# Binder variants against a DUF3168 domain-containing protein

The target is a DUF3168 domain-containing protein from Bacillales.

Target sequence: MIDYKDPVPPIIQLLNATFESRFNIYGNLFPSSVSLPAVLVRQAGGNGYYRIQLLVRAREDITAMAILIDVMNYLERTGQFMSGIRVKWVERESNPIPAIDEDSGLPEAWCYMRIEALESGEET

Starting binder sequence: MSDKEALEEAEPKYGALLLYIKDNGPPGMTEEEGERVIIAAVKRIRAAGAKEVTAKNLREALEELIDELKRAQ

All structures here are computed, and every effect on binding is a prediction drawn from them, not a measurement.

## Contacts with the target's helices and Gln80 loop

In silico, p.Lys56Leu should lower affinity relative to the template, meaning the best design so far, here the starting binder. Lys56, in binder helix 4, makes a backbone hydrogen bond to target Gln80. The leucine variant cannot be placed reliably on the target, so its contacts are unknown. The edit is dropped.

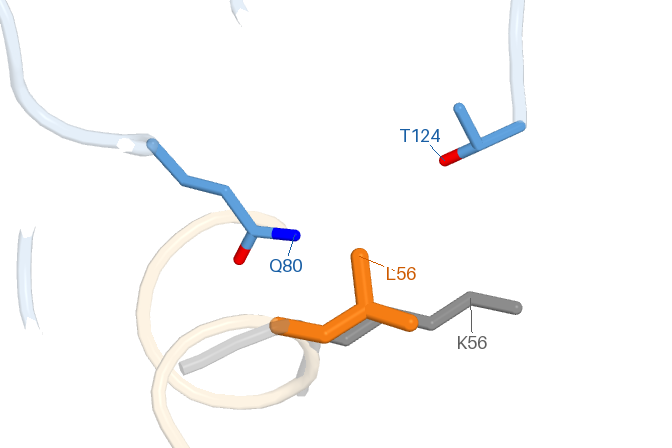
The p.Lys56Leu variant laid onto the template's pose near target Gln80 and Thr124, with the old side chain gray, the new one orange and target residues blue. Each close-up shows one of several predicted models, with close polar atoms joined by dashes; a bond that most other predictions lack is treated as absent in the text.

For p.Lys13Asp/p.Gly15Val, predicted binding worsens. Binder Lys13, in a loop, rests against target Arg77 and Thr78, while Gly15, in helix 2, grazes target Ala17 and Thr18. No dependable complex emerges. The short aspartate may lose packing, or the branched valine may crowd the target helix. Neither edit is kept.

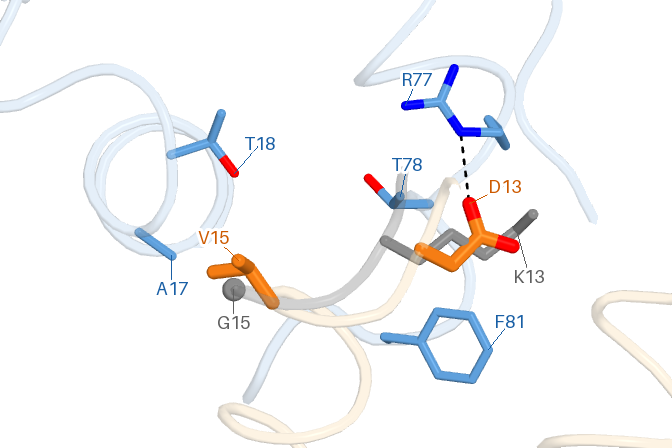
The p.Lys13Asp/p.Gly15Val edits with target Ala17, Thr18, Arg77 and Thr78.

The binder bearing p.Lys13Gln/p.Leu62Ile is expected to hold the target less well than the template. It replaces both the lysine lying against target Arg77 and Thr78 and a helix 4 leucine at the edge of target Phe81. Its position on the target is uncertain, and neither edit can be blamed alone. The template stands.

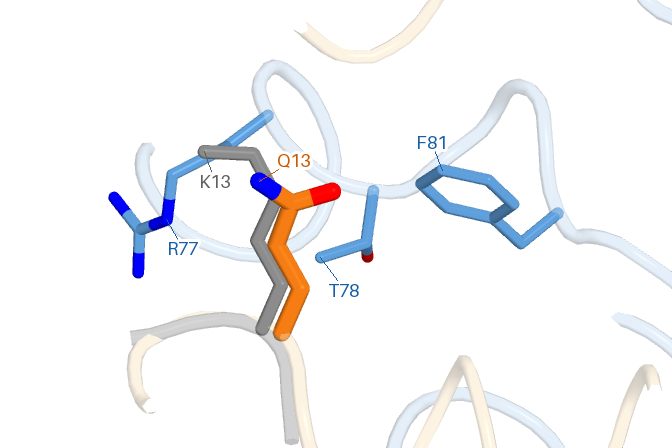
The p.Lys13Gln edit with target Arg77, Thr78 and Phe81.

Versus the template, p.Leu19Ile is predicted to bind worse. Leu19, in binder helix 2, packs against target Gln13 and Leu14, whereas the isoleucine design has no well-defined binding mode. Isoleucine is similarly hydrophobic but branches nearer the backbone, which suggests that shape matters here. Leucine stays.

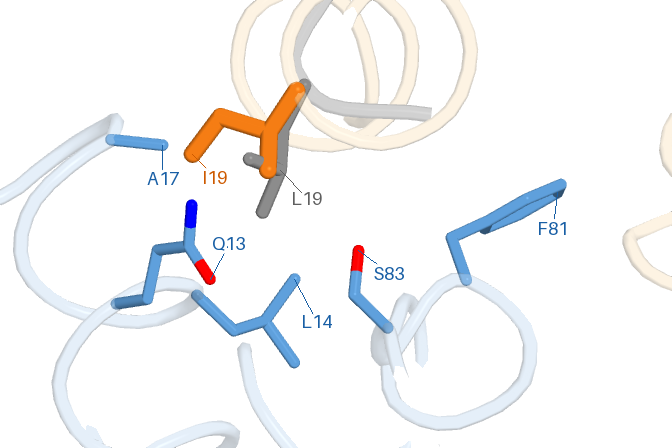
The p.Leu19Ile edit with target Gln13, Leu14 and Ala17.

The p.Pro12Ala/p.Gly15Asp design is judged worse than the template in predicted binding. Binder Pro12 lies against target Arg77 and Gly15 sits near target Ala17 and Thr18, but the contacts of their replacements are unresolved. Alanine may loosen the loop, or aspartate may fit poorly so close to the target helix. Both are discarded.

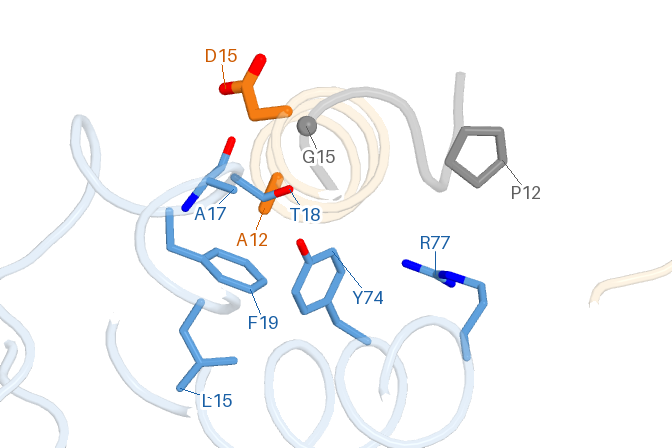
The p.Pro12Ala/p.Gly15Asp variant laid onto the template's pose, with target Ala17, Thr18, Tyr74 and Arg77.

In silico, p.Lys13Leu/p.Leu58Phe should leave affinity about unchanged. Binder Leu13 keeps the packing against target Arg77 but not Thr78, and Phe58 in helix 4, like the leucine before it, only brushes target Phe81. The backbone bond from binder Lys56 to target Gln80 disappears. A positive charge at position 13 thus seems dispensable, at least in this pairing. The template is retained.

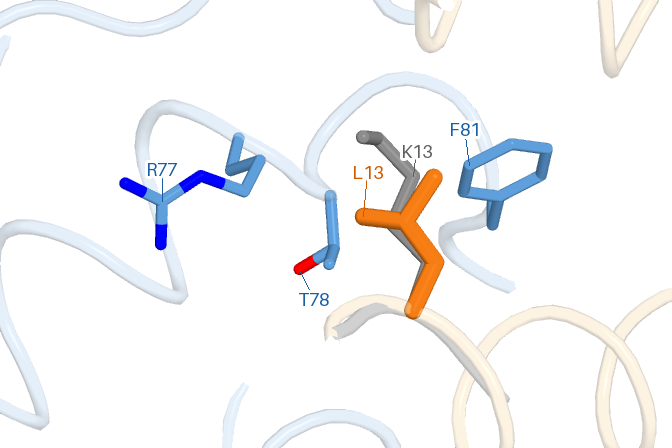
The p.Lys13Leu edit with target Arg77, Thr78 and Phe81.

## The target surface from Arg77 to Ser83

With p.Asp23Asn, modelled binding holds. Asp23, in binder helix 2, hydrogen-bonds to target Ser83, while asparagine simply rests against it, and binder Leu58 gains contact with target Phe81. Either the hydrogen bond contributes little or the new packing offsets its loss. The edit is not carried forward.

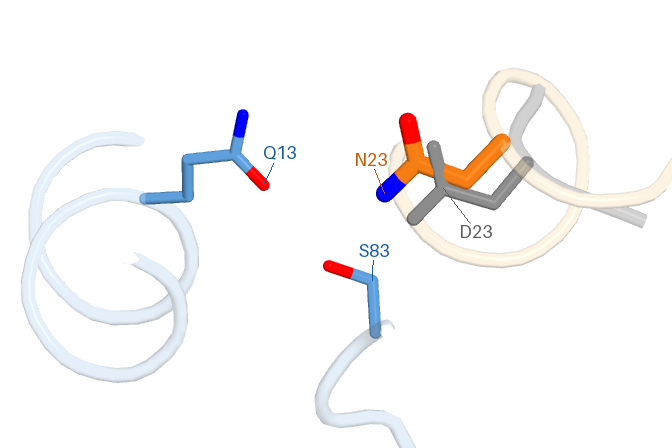
The p.Asp23Asn edit with target Gln13 and Ser83.

The binder bearing p.Leu17Val is predicted to attach more weakly than the template. Leu17, in binder helix 2, is one of several residues surrounding target Phe81. The variant gives no trustworthy pose, but valine is plausibly too short to reach the ring and is also less suited to a helix. Leucine remains.

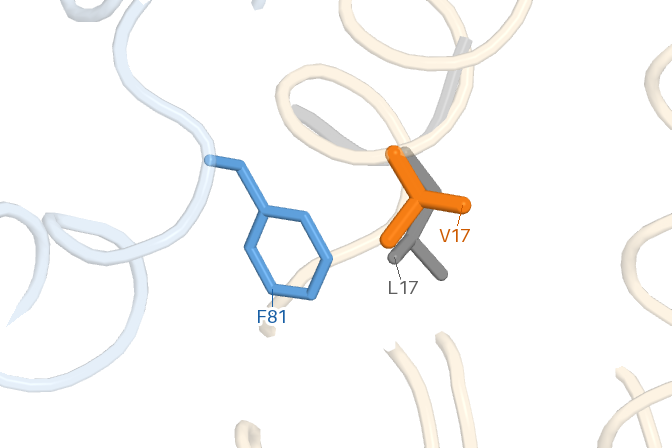
The p.Leu17Val edit with target Phe81.

Compared with the template, p.Pro12His is expected to bind worse. Binder Pro12 packs against target Arg77, and where the histidine would sit is unclear. Both designs lacking this proline fare worse, consistent with its rigid ring shaping the loop for contact. The edit is rejected.

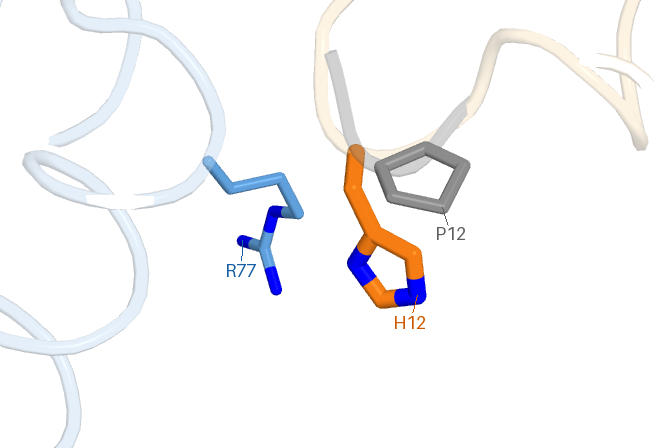
The p.Pro12His variant laid onto the template's pose beside target Arg77.

The p.Tyr20Asp design falls below the template in computed binding. Tyr20, in binder helix 2, lies against target Phe81, and the aspartate variant finds no reliable placement. The likely cost is the exchange of an aromatic surface for a small charged group beside a hydrophobic ring. Tyrosine is kept.

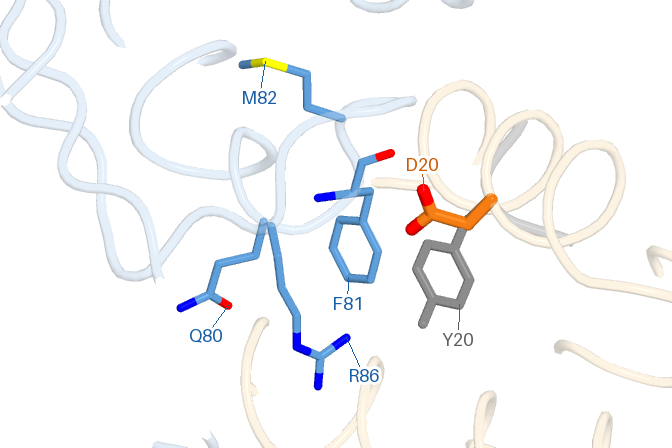
The p.Tyr20Asp variant laid onto the template's pose, with target Gln80, Phe81, Met82 and Arg86.

In silico, p.Lys13Tyr should raise affinity greatly. Binder Tyr13 packs against target Arg77, giving up the lysine's contact with Thr78, and the backbone of binder Pro12 gains a hydrogen bond to Arg77. The backbone bond from binder Lys56 to target Gln80 is lost. An aromatic ring suits arginine's flat, cationic end, and may matter more than removing the lysine's charge, since the Asp13, Gln13 and Leu13 designs, each with a second edit, bring no gain. This design becomes the template.

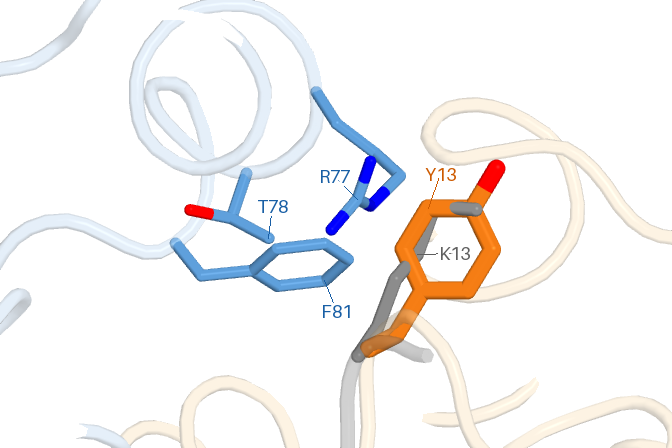
The p.Lys13Tyr edit with target Arg77, Thr78 and Phe81.

## Binder helices 2 and 4

For p.Gly15Pro, predicted binding stays about level. Binder Gly15 skims target Ala17, Thr18 and Tyr74, whereas proline packs against Ala17. Binder Arg59 gains a hydrogen bond to the backbone of target Val87 but leaves Phe81, and binder Leu19 loses a contact with target Ala17. These changes may cancel out, and the template is unchanged.

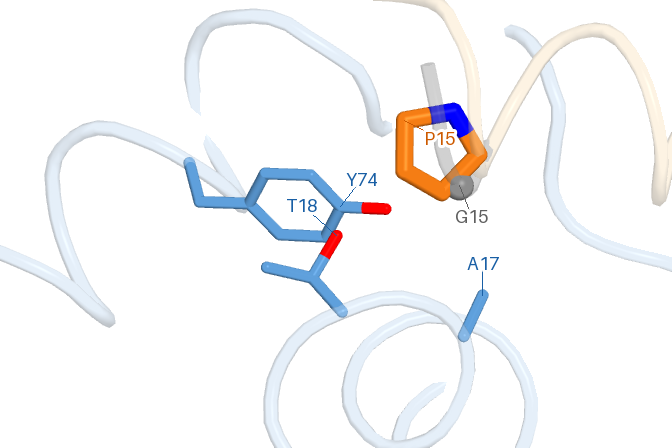
The p.Gly15Pro edit with target Ala17, Thr18 and Tyr74.

The binder bearing p.Lys56Arg is expected to hold the target about as well as the template. Both residues are long and positively charged, and both make only glancing contact with target Gln80, so the interface has little reason to change. Lysine stays.

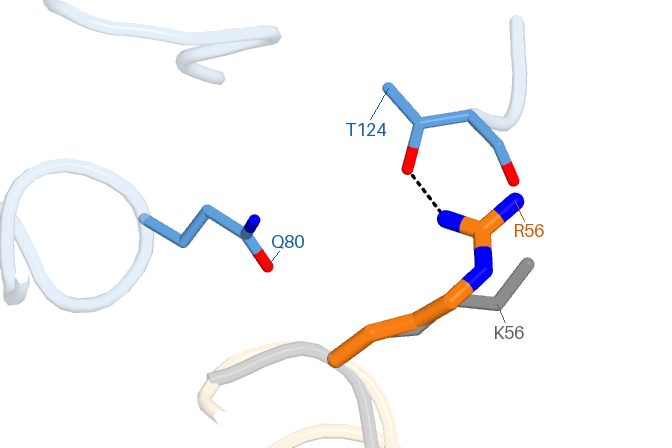
The p.Lys56Arg edit with target Gln80 and Thr124.

Versus the template, p.Gly15Pro/p.Glu60Asp is predicted to bind better. Binder Pro15 packs against target Ala17 and Thr18, which glycine only skims. Binder Arg59 and Leu19 change contacts as they do with proline alone, and Lys56 regains its backbone bond to target Gln80. Because proline alone is neutral, the gain appears to need Asp60, by itself or together with Pro15. Neither glutamate nor aspartate at this helix 4 position touches the target steadily, so direct contacts do not explain its role. Both edits enter the template.

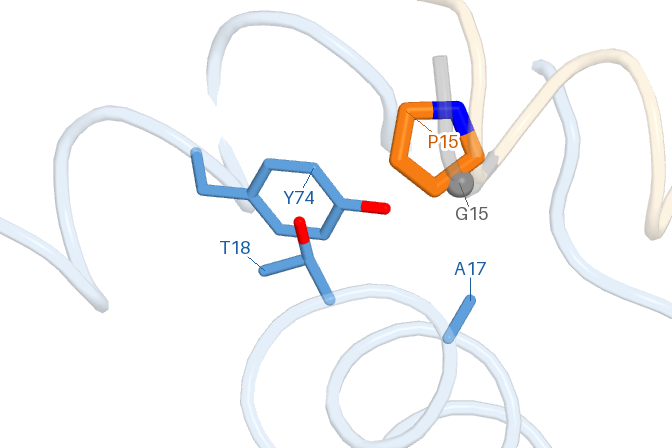
The p.Gly15Pro edit with target Ala17, Thr18 and Tyr74.

The p.Glu63Asp design is judged better than the template in predicted binding. Both acids form a salt bridge from binder helix 4 to target Arg86. With aspartate, binder Tyr20 also hydrogen-bonds to Arg86, and binder Arg59 packs against it. The shorter side chain may hold the target arginine where these neighbours can reach it. This design is the new template.

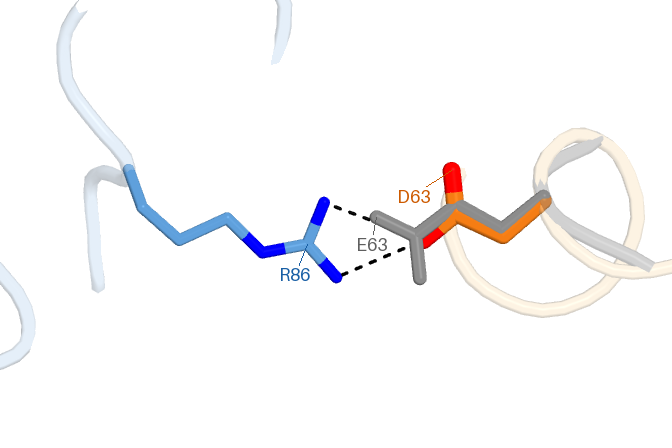
The p.Glu63Asp edit with target Arg86.

In silico, p.Leu17Ile/p.Arg59Tyr should lower affinity sharply. Binder Ile17 still meets target Phe81. Binder Tyr59 lies against target Gln80 and Phe81 but lacks the arginine's hydrogen bonds to the backbones of Gln80 and Val87. Target Arg86 loses its links to binder Tyr20 and Asp63, while Phe81 trades contact with binder Ala55 for Tyr13. Loss of the polar network around Arg59 is the likelier cause, although the edits are not tested separately. Neither is kept.

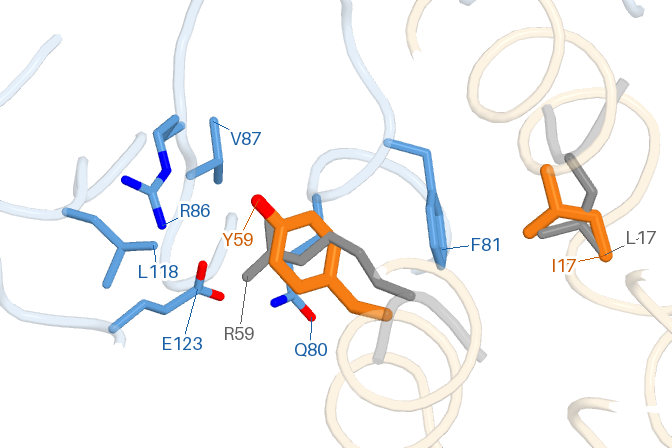
The p.Leu17Ile/p.Arg59Tyr edits with target Gln80, Phe81, Arg86 and Val87.

## Contacts near target Gln13, Leu14 and Gln80

With p.Leu19Val, modelled binding worsens. Binder Leu19 spans target Gln13 and Leu14, while valine reaches only Gln13. Together with the isoleucine result, this suggests that leucine's length and branching fit the hydrophobic contact with Leu14. The template keeps leucine.

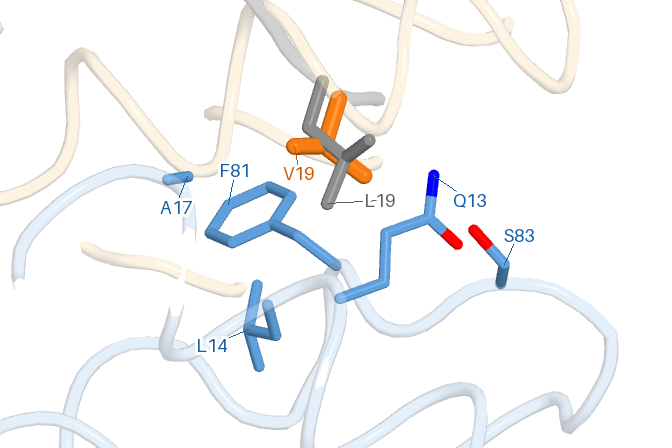
The p.Leu19Val edit with target Gln13, Leu14 and Ala17.

The binder bearing p.Leu19Gln/p.Lys56Ile is predicted to attach less well than the template. Binder Gln19 leaves target Gln13 and Leu14 for Ala17, and Ile56 packs against target Gln80, which the lysine only grazes in this template. Binder Tyr13 gains contact with target Phe81, and new hydrogen bonds join the binder's Ala16 backbone to target Tyr74 and binder Asp23 to target Gln13. These additions apparently fail to make up for losing the leucine, the lysine or both. The edits are dropped.

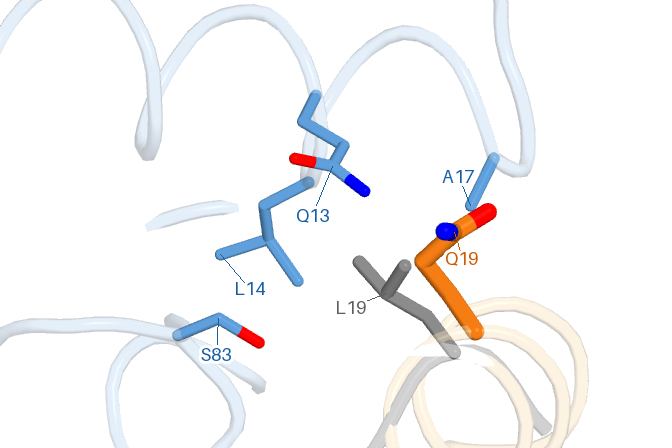
The p.Leu19Gln edit with target Gln13, Leu14, Ala17 and Ser83.

## The whole interface

The best design overall is p.Lys13Tyr/p.Gly15Pro/p.Glu60Asp/p.Glu63Asp. It is predicted to bind far better than the starting binder, and its interface is modelled with confidence.

Final binder sequence: MSDKEALEEAEPYYPALLLYIKDNGPPGMTEEEGERVIIAAVKRIRAAGAKEVTAKNLRDALDELIDELKRAQ

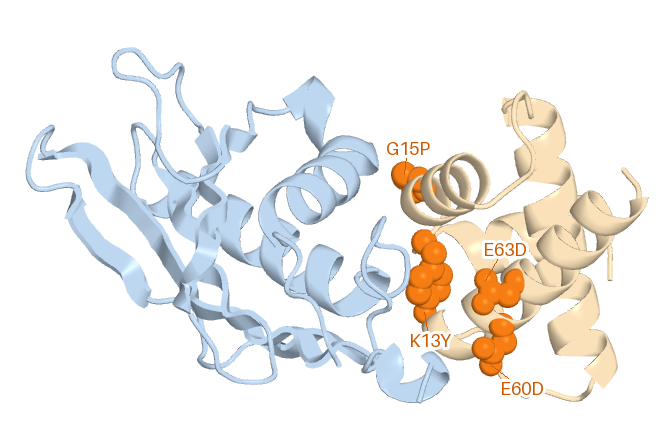
The final complex, with the target pale blue, the binder pale orange and the side chains that differ from the start as orange spheres.

The predictions favor a binder that surrounds target Phe81 with nonpolar surface, supplied here by Ala16, Leu17, Tyr20, Ala55 and Leu58, and that engages two target arginines. At Arg77, they favor binder Pro12 followed by tyrosine at 13, the edit with the largest predicted gain. At Arg86, they favor a short acid at binder position 63, supported by Tyr20 and by Arg59, which bonds to the target backbone despite the nearby like charge. Leucine is preferred at binder position 19, against target Gln13 and Leu14, and Pro15 with Asp60 is favored as a pair.

The predictions argue against valine at binder position 17, valine or isoleucine at 19, aspartate at 20, histidine at 12 and leucine at 56. On the weaker evidence of paired edits, they also discourage aspartate or glutamine at 13, valine or aspartate at 15, and trading the hydrogen bonds of Arg59 for aromatic packing.